Mutations in a minibinder against a bacterial prophage protein

The target was a prophage protein from bacteria.

Target sequence: MNHISPKPSKSITGIMCTTFGHKYKVTRKVTNHINEYKCSHCGKEVTDNMSGKLEVLTYKIKKVNSTLSVYFQKRSSRVTRQSA

Starting binder sequence: SEEEALRRRRMGAVEMVPEDSADSPNAILIRRYRREFIDVMDNENLSVRERLDAGFKILEKIVAVGLAQ

Predicted structure:
Amino acid sequence: MNHISPKPSKSITGIMCTTFGHKYKVTRKVTNHINEYKCSHCGKEVTDNMSGKLEVLTYKIKKVNSTLSVYFQKRSSRVTRQSA
Amino acid sequence: SEEEALRRRRMGAVEMVPEDSADSPNAILIRRYRREFIDVMDNENLSVRERLDAGFKILEKIVAVGLAQ
């Protein structure tokens, strides 16, 4: 019986984020207009939404972003090829 | 259509996004297409074939918009 679950540690980092806001860093560039971000303090993951704000990066959206990233990379890498 | 984007932004104007171009037509379109893709794949009224067909068309639109800007 493995009852070891990660405790949500919200003591200091949680208070700082609610008081001072999150400090988001880009973790993946999905397209020119869609990125994934992660708060460097608490680790909250978010992505761009259609209203110009950030929304929680759910597993479903993360899978969709991964599909987009691969598809977008394949199409854009064709453009960067040089014949020199 | 910038005027419409400003009206919608006024209703949700809590975010301090430095790029007010977050209301740019291409950014709005690509993110809306992503939402549409999610909704198509979750649509139980469509067969698997129909979901894949509609999904790929949406992916193509996303790439076209992304590469255009």

All structures and binding effects described here were computed, and experiments would be needed to confirm them.

Trial 1. N26K/V63I was applied to the starting design. Binder N26, in helix 2, grazed target H33, while V63, in helix 3, packed against target Y71, F72 and R75. Upon mutation, the complex was predicted to form less readily, and the starting design remained the parent. The variant had no reliable pose from which to read contacts. Isoleucine may have crowded the aromatic residues, but its effect could not be separated from that of the lysine.

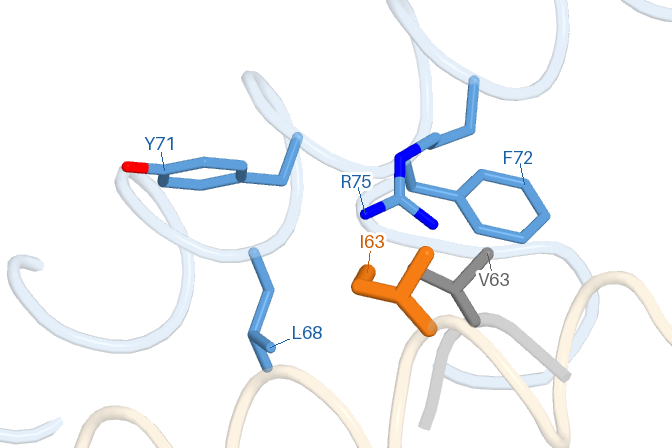
V63I beside target L68, Y71, F72 and R75, with the old side chain in gray, the new one in orange and target residues in blue. Each close-up shows one of several predicted models, with close polar atoms joined by dashes; the description keeps to bonds found in a majority of the models.

Trial 2. A27E/I38Q/L67I changed binder residues that rested on target H33 (A27), K60 and V64 (I38), and F72 and S76 (L67). Predicted binding showed a large loss relative to the parent, which was retained. The model could not place the variant with confidence. Putting charged or polar groups at nonpolar contacts in helix 2 may have been costly, as may the β-branched isoleucine in helix 3, but no mutation was isolated.

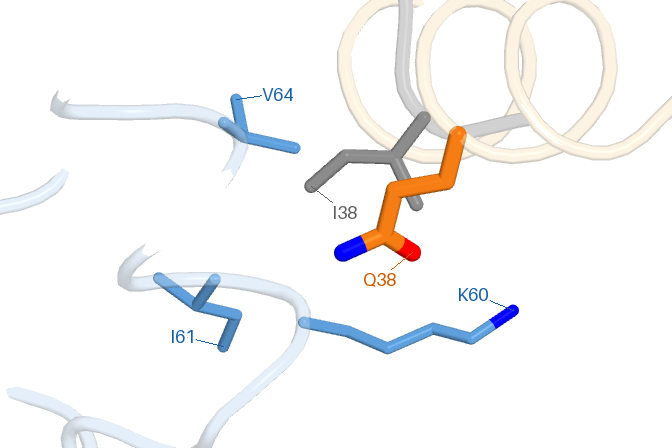
I38Q with target K60, I61 and V64.

Trial 3. I30M altered a helix 2 residue that lay against target T31, H33 and I34. With this mutation, the binder's modelled hold on the target tightened greatly, and the variant became the parent. M30 touched the same loop residues, and binder L67 lost its contact with target F72, so the contacts alone did not explain the gain. The longer, unbranched methionine probably conformed better to the loop, and it also suits a helix better than isoleucine does.

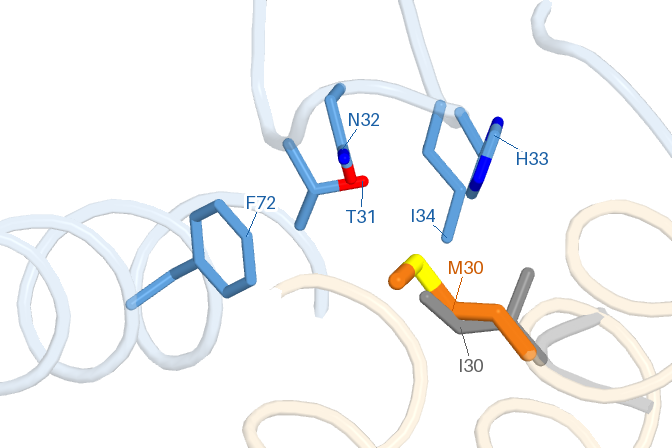
I30M with target T31, N32, H33, I34 and F72.

Trial 4. E19R/L59M/E60D combined a loop mutation with two in helix 3. Binder E19 had no stable target contact, L59 packed against target L68 and Y71, and E60 only brushed target Y71 and R75. According to the prediction, the variant bound better than the parent, and all three mutations were carried forward. R19 made no lasting contact, M59 kept the leucine's partners, and D60 formed a hydrogen bond to Y71 and a salt bridge with R75. The flexible methionine or the new polar contacts could have helped, but this trial did not distinguish them.

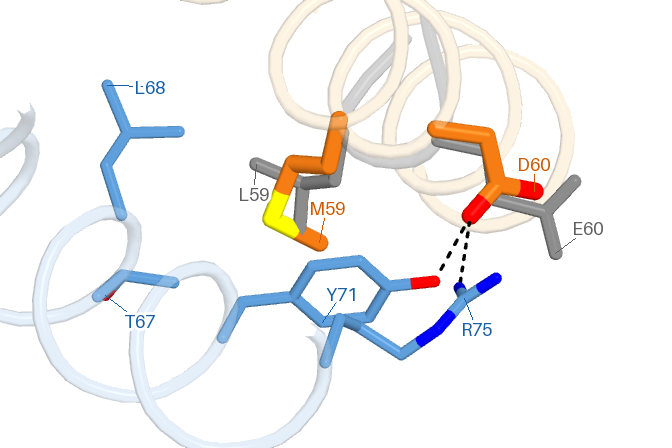
L59M and E60D with target T67, L68, Y71 and R75.

Trial 5. R31H replaced a helix 2 arginine that packed against target I34, D48, N49 and M50, hydrogen-bonded to the H33 backbone and formed a salt bridge with D48. Set against the parent, the variant was inferior in computed binding and was dropped. H31 still touched D48, N49 and M50 but lost the I34 contact and the polar interactions. The shorter, mostly uncharged histidine probably could not reach across this site as arginine did.

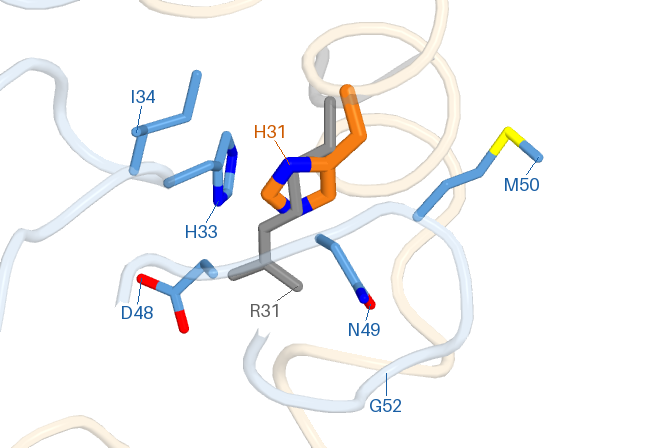
R31H with target H33, I34, D48, N49, M50 and G52.

Trial 6. R9A/R34H replaced two binder arginines. R9, in helix 1, had no persistent target contact. R34, in helix 2, packed against target I34, V64 and L68, hydrogen-bonded to T47, N65 and the D48 backbone, and formed a salt bridge with E55. The variant was predicted to bind more tightly and became the parent.

H34 kept only the I34 packing and the N65 hydrogen bond, and the pose shifted. Binder F37 gained a contact with target L68, I38 with target I61, and R31 with target G52. R31 also lost its interactions with D48 and its hydrogen bond to H33, so those particular contacts appeared dispensable. The compact histidine may have let helix 2 settle against the target's nonpolar surface, although a contribution from R9A was not excluded.

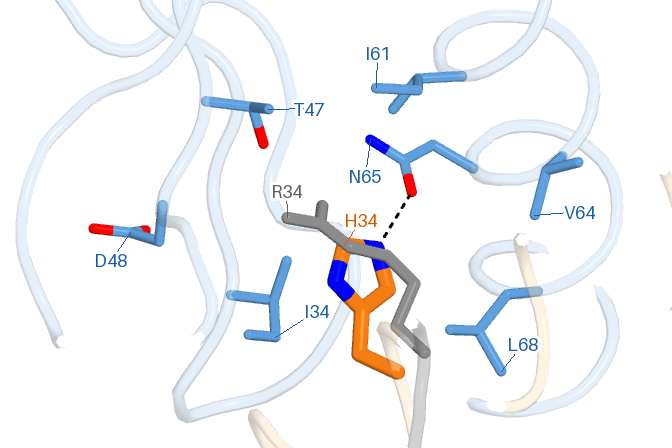
R34H with target I34, T47, D48, V64, N65 and L68.

Trial 7. L6A/G12E changed two helix 1 residues, neither in regular contact with the target. Upon mutation, the modelled complex formed about as readily, and the parent was kept. Neither new residue engaged the target, consistent with this part of the binder contributing little to the interface.

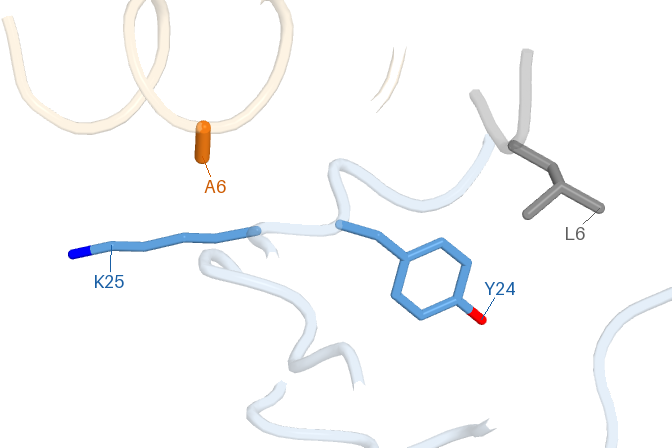
L6A near target Y24 and K25, with the old binder laid onto the new pose.

Trial 8. A5E placed an acidic side chain at another helix 1 position without a stable target contact. Predicted binding was roughly at parity with the parent, and the mutation was not adopted. E5 grazed target K23. The charges were complementary, but such a marginal contact probably offered little in competition with water.

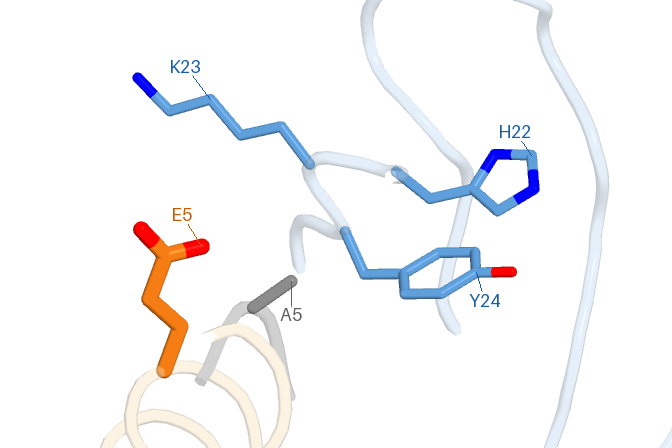
A5E with target H22, K23 and Y24.

Trial 9. L6A was tested alone, shortening a helix 1 leucine that had no consistent partner on the target. The computed hold on the target was essentially unchanged, and the parent stood. A6 packed against target L54 in this model, but the contact had not appeared in trial 7 and was probably incidental.

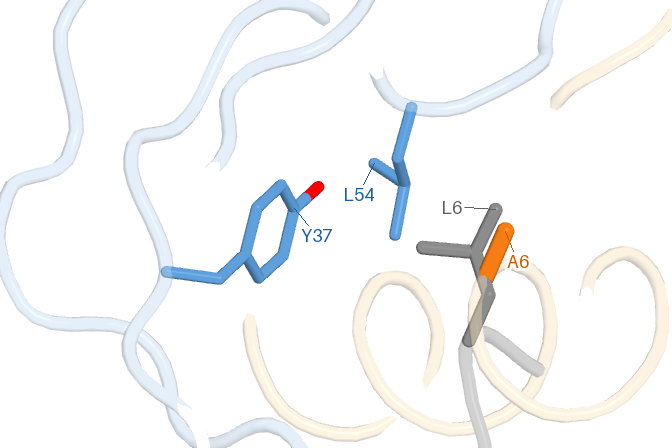
L6A with target Y37 and L54.

Trial 10. A13E/D60K changed a helix 1 alanine with no steady target contact and the helix 3 aspartate that bonded to target Y71 and R75. According to the prediction, the variant bound much like the parent, which was retained. E13 stayed clear of the target, while K60 of the binder lost the hydrogen bond and salt bridge and only skimmed Y71. Tolerance of this charge reversal suggested that the D60 contacts added little. It pointed toward L59M as a source of the gain in trial 4, without establishing it.

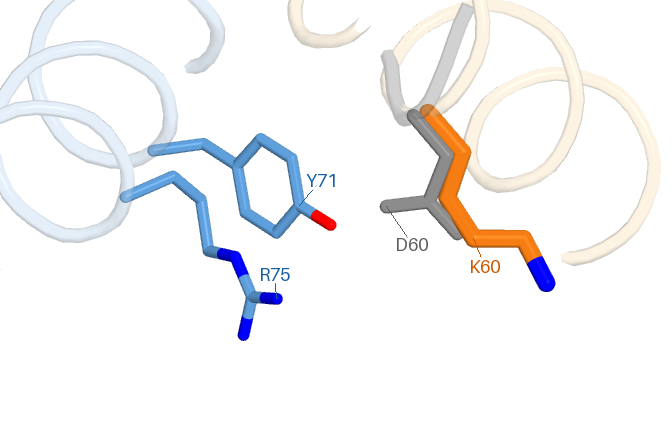
D60K with target Y71 and R75.

Trial 11. V48S introduced a polar residue at a helix 3 position that did not regularly meet the target. In predicted binding, the variant was practically indistinguishable from the parent and was not carried forward. S48 also lay outside the interface, which likely explained the lack of effect.

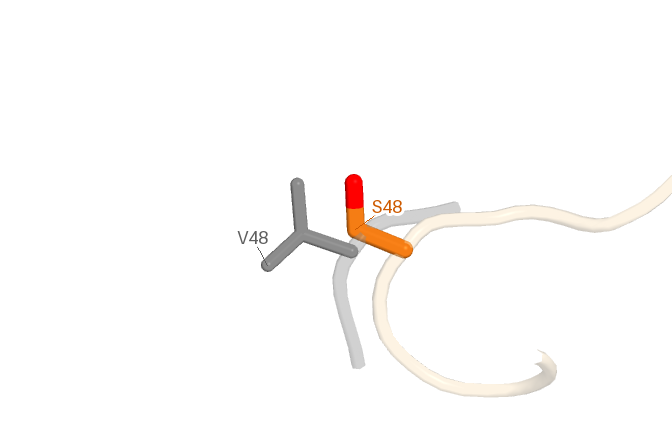
V48S, with no target residue close enough to be drawn.

Trial 12. R19A shortened the binder's loop arginine, which in the current parent lightly touched target N32 and H33. The variant was expected to bind about as well as the parent, so R19 was kept. A19 made no sustained contact. The arginine therefore seemed unnecessary, although removal of the original glutamate could still have mattered in trial 4.

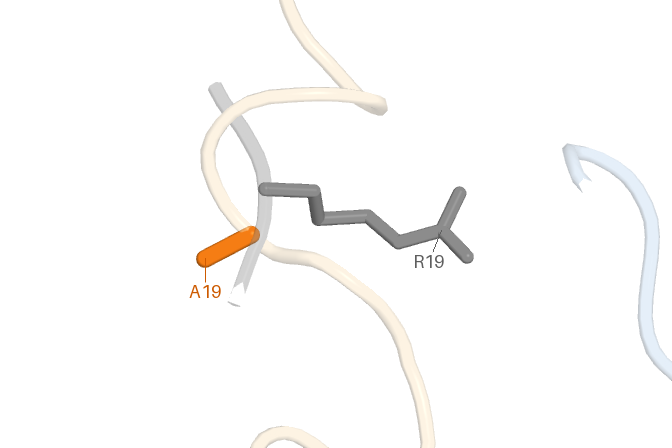
R19A, with the old binder laid onto the new pose and no target residue near enough to be drawn.

Trial 13. R31Q/R35L/I38Y changed three helix 2 residues. Binder R31 packed against target I34, N49, M50 and G52 and hydrogen-bonded to the N49 and M50 backbone. R35 lay on target M50 and formed a salt bridge with E55, while I38 contacted target I61 and V64. Upon mutation, the complex was predicted to form far less readily, and the variant was discarded. No dependable pose emerged. Loss of the arginines' reach and charge, or crowding by tyrosine, could each have been responsible.

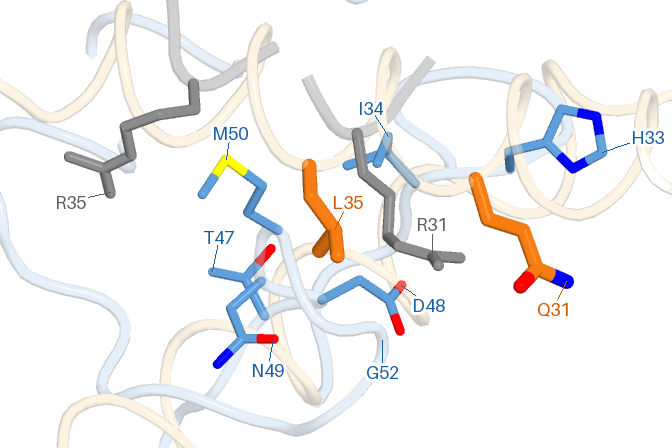
R31Q and R35L near target I34, D48, N49, M50 and G52, with the variant laid onto the earlier design's pose.

Trial 14. H34V/M59H replaced the helix 2 histidine that contacted target I34 and N65 and the helix 3 methionine that packed against target T67, L68 and Y71. Computed binding showed a large loss, and the parent was kept. The variant's placement was uncertain. Valine could not supply the side-chain hydrogen bond to N65 that both arginine and histidine had made, and histidine at 59 may have been too polar or rigid for its site. Their separate costs were unknown.

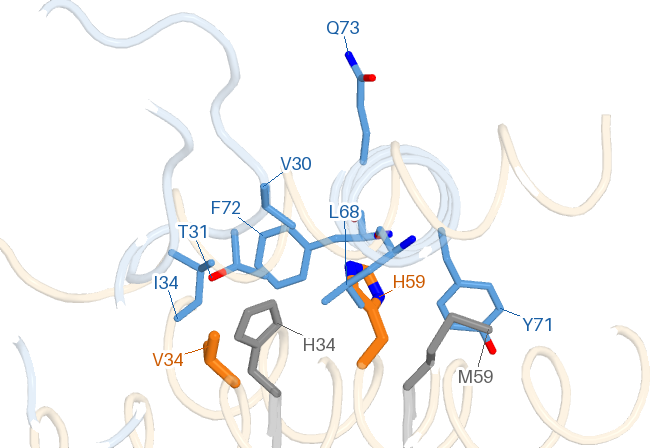
H34V and M59H near target I34, L68, Y71 and F72, with the variant laid onto the earlier design's pose.

Trial 15. R10S/R19D/H34V changed binder R10, in helix 1 and without a steady target contact, R19, which brushed target N32 and H33, and H34, which touched target I34 and bonded to N65. The predicted hold on the target loosened greatly, and the parent was retained. Again, no credible pose was obtained. H34V was the likeliest cause because it was shared with trial 14 and the other positions were peripheral, but it was never tested alone.

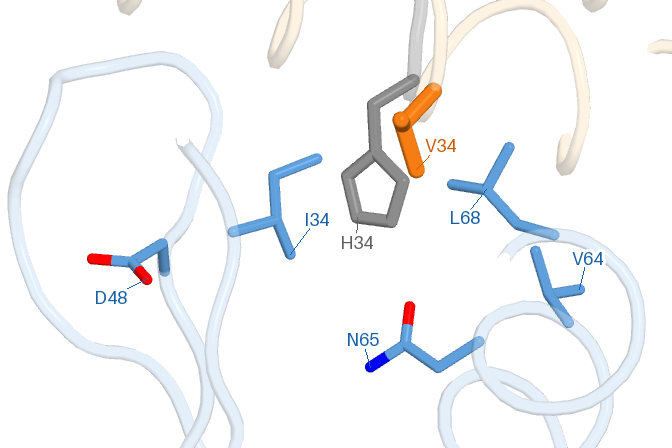
H34V with target I34, D48, V64, N65 and L68.

Trial 16. M30I/D42A changed two helix 2 residues. Binder M30 lay against target T31, H33 and I34, and D42 packed against target K60 in a salt bridge. According to the prediction, the variant bound far worse than the parent and was rejected. The pose shifted, I30 touched H33 and I34 but not T31, and A42 scarcely reached K60. The result agreed with the preference for methionine in trial 3, although the lost salt bridge may also have contributed.

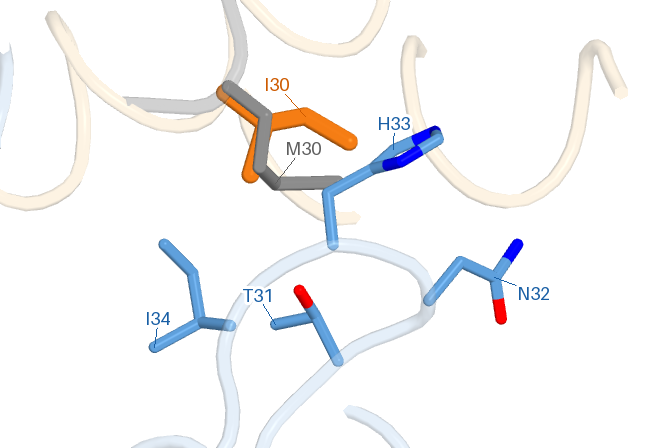
M30I with target T31, N32, H33 and I34.

The best design was the trial 6 variant, carrying R9A/E19R/I30M/R34H/L59M/E60D. It had a confidently modelled interface and was predicted to bind far better than the starting design.

Final binder sequence: SEEEALRRARMGAVEMVPRDSADSPNAILMRRYHREFIDVMDNENLSVRERLDAGFKIMDKIVAVGLAQ

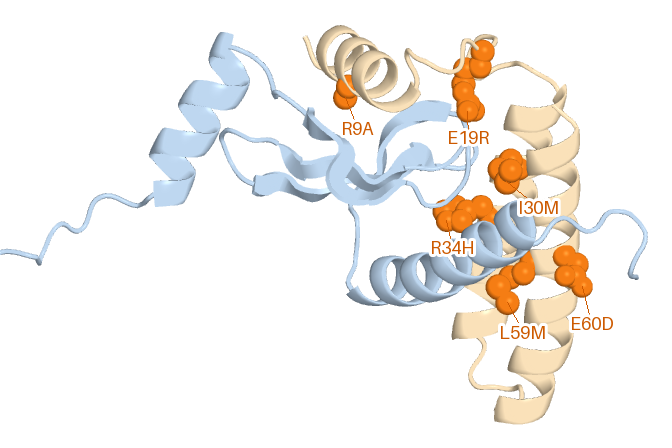
The final complex, with the target in pale blue, the binder in pale orange and side chains that differ from the start as orange spheres.

Overall, the predictions favored an interface carried by binder helices 2 and 3. The clearest preference was for flexible methionine over isoleucine at position 30, against the target's T31–I34 loop. Long, basic arginine was preferred to histidine at 31, beside target N49 and M50. Position 34 appeared to need a hydrogen-bonding partner for target N65, with compact histidine in the best design.

Nonpolar binder residues F37, I38, M41, M59, I62 and V63 covered the target helix surface formed by I61, V64, L68, Y71 and F72. Binder R35 and D42 paired with target E55 and K60, although neither was tested alone. The charge at binder position 60 seemed to matter little, as did the substitutions in trials 7 to 9, 11 and 12, outside the main interface.

The predictions argued against shortening R31 or restoring isoleucine at 30. On the weaker evidence of combined mutations, they also disfavored valine at 34, polar or bulky replacements for I38, histidine at 59, isoleucine at 63 and removal of the charges at 35 and 42.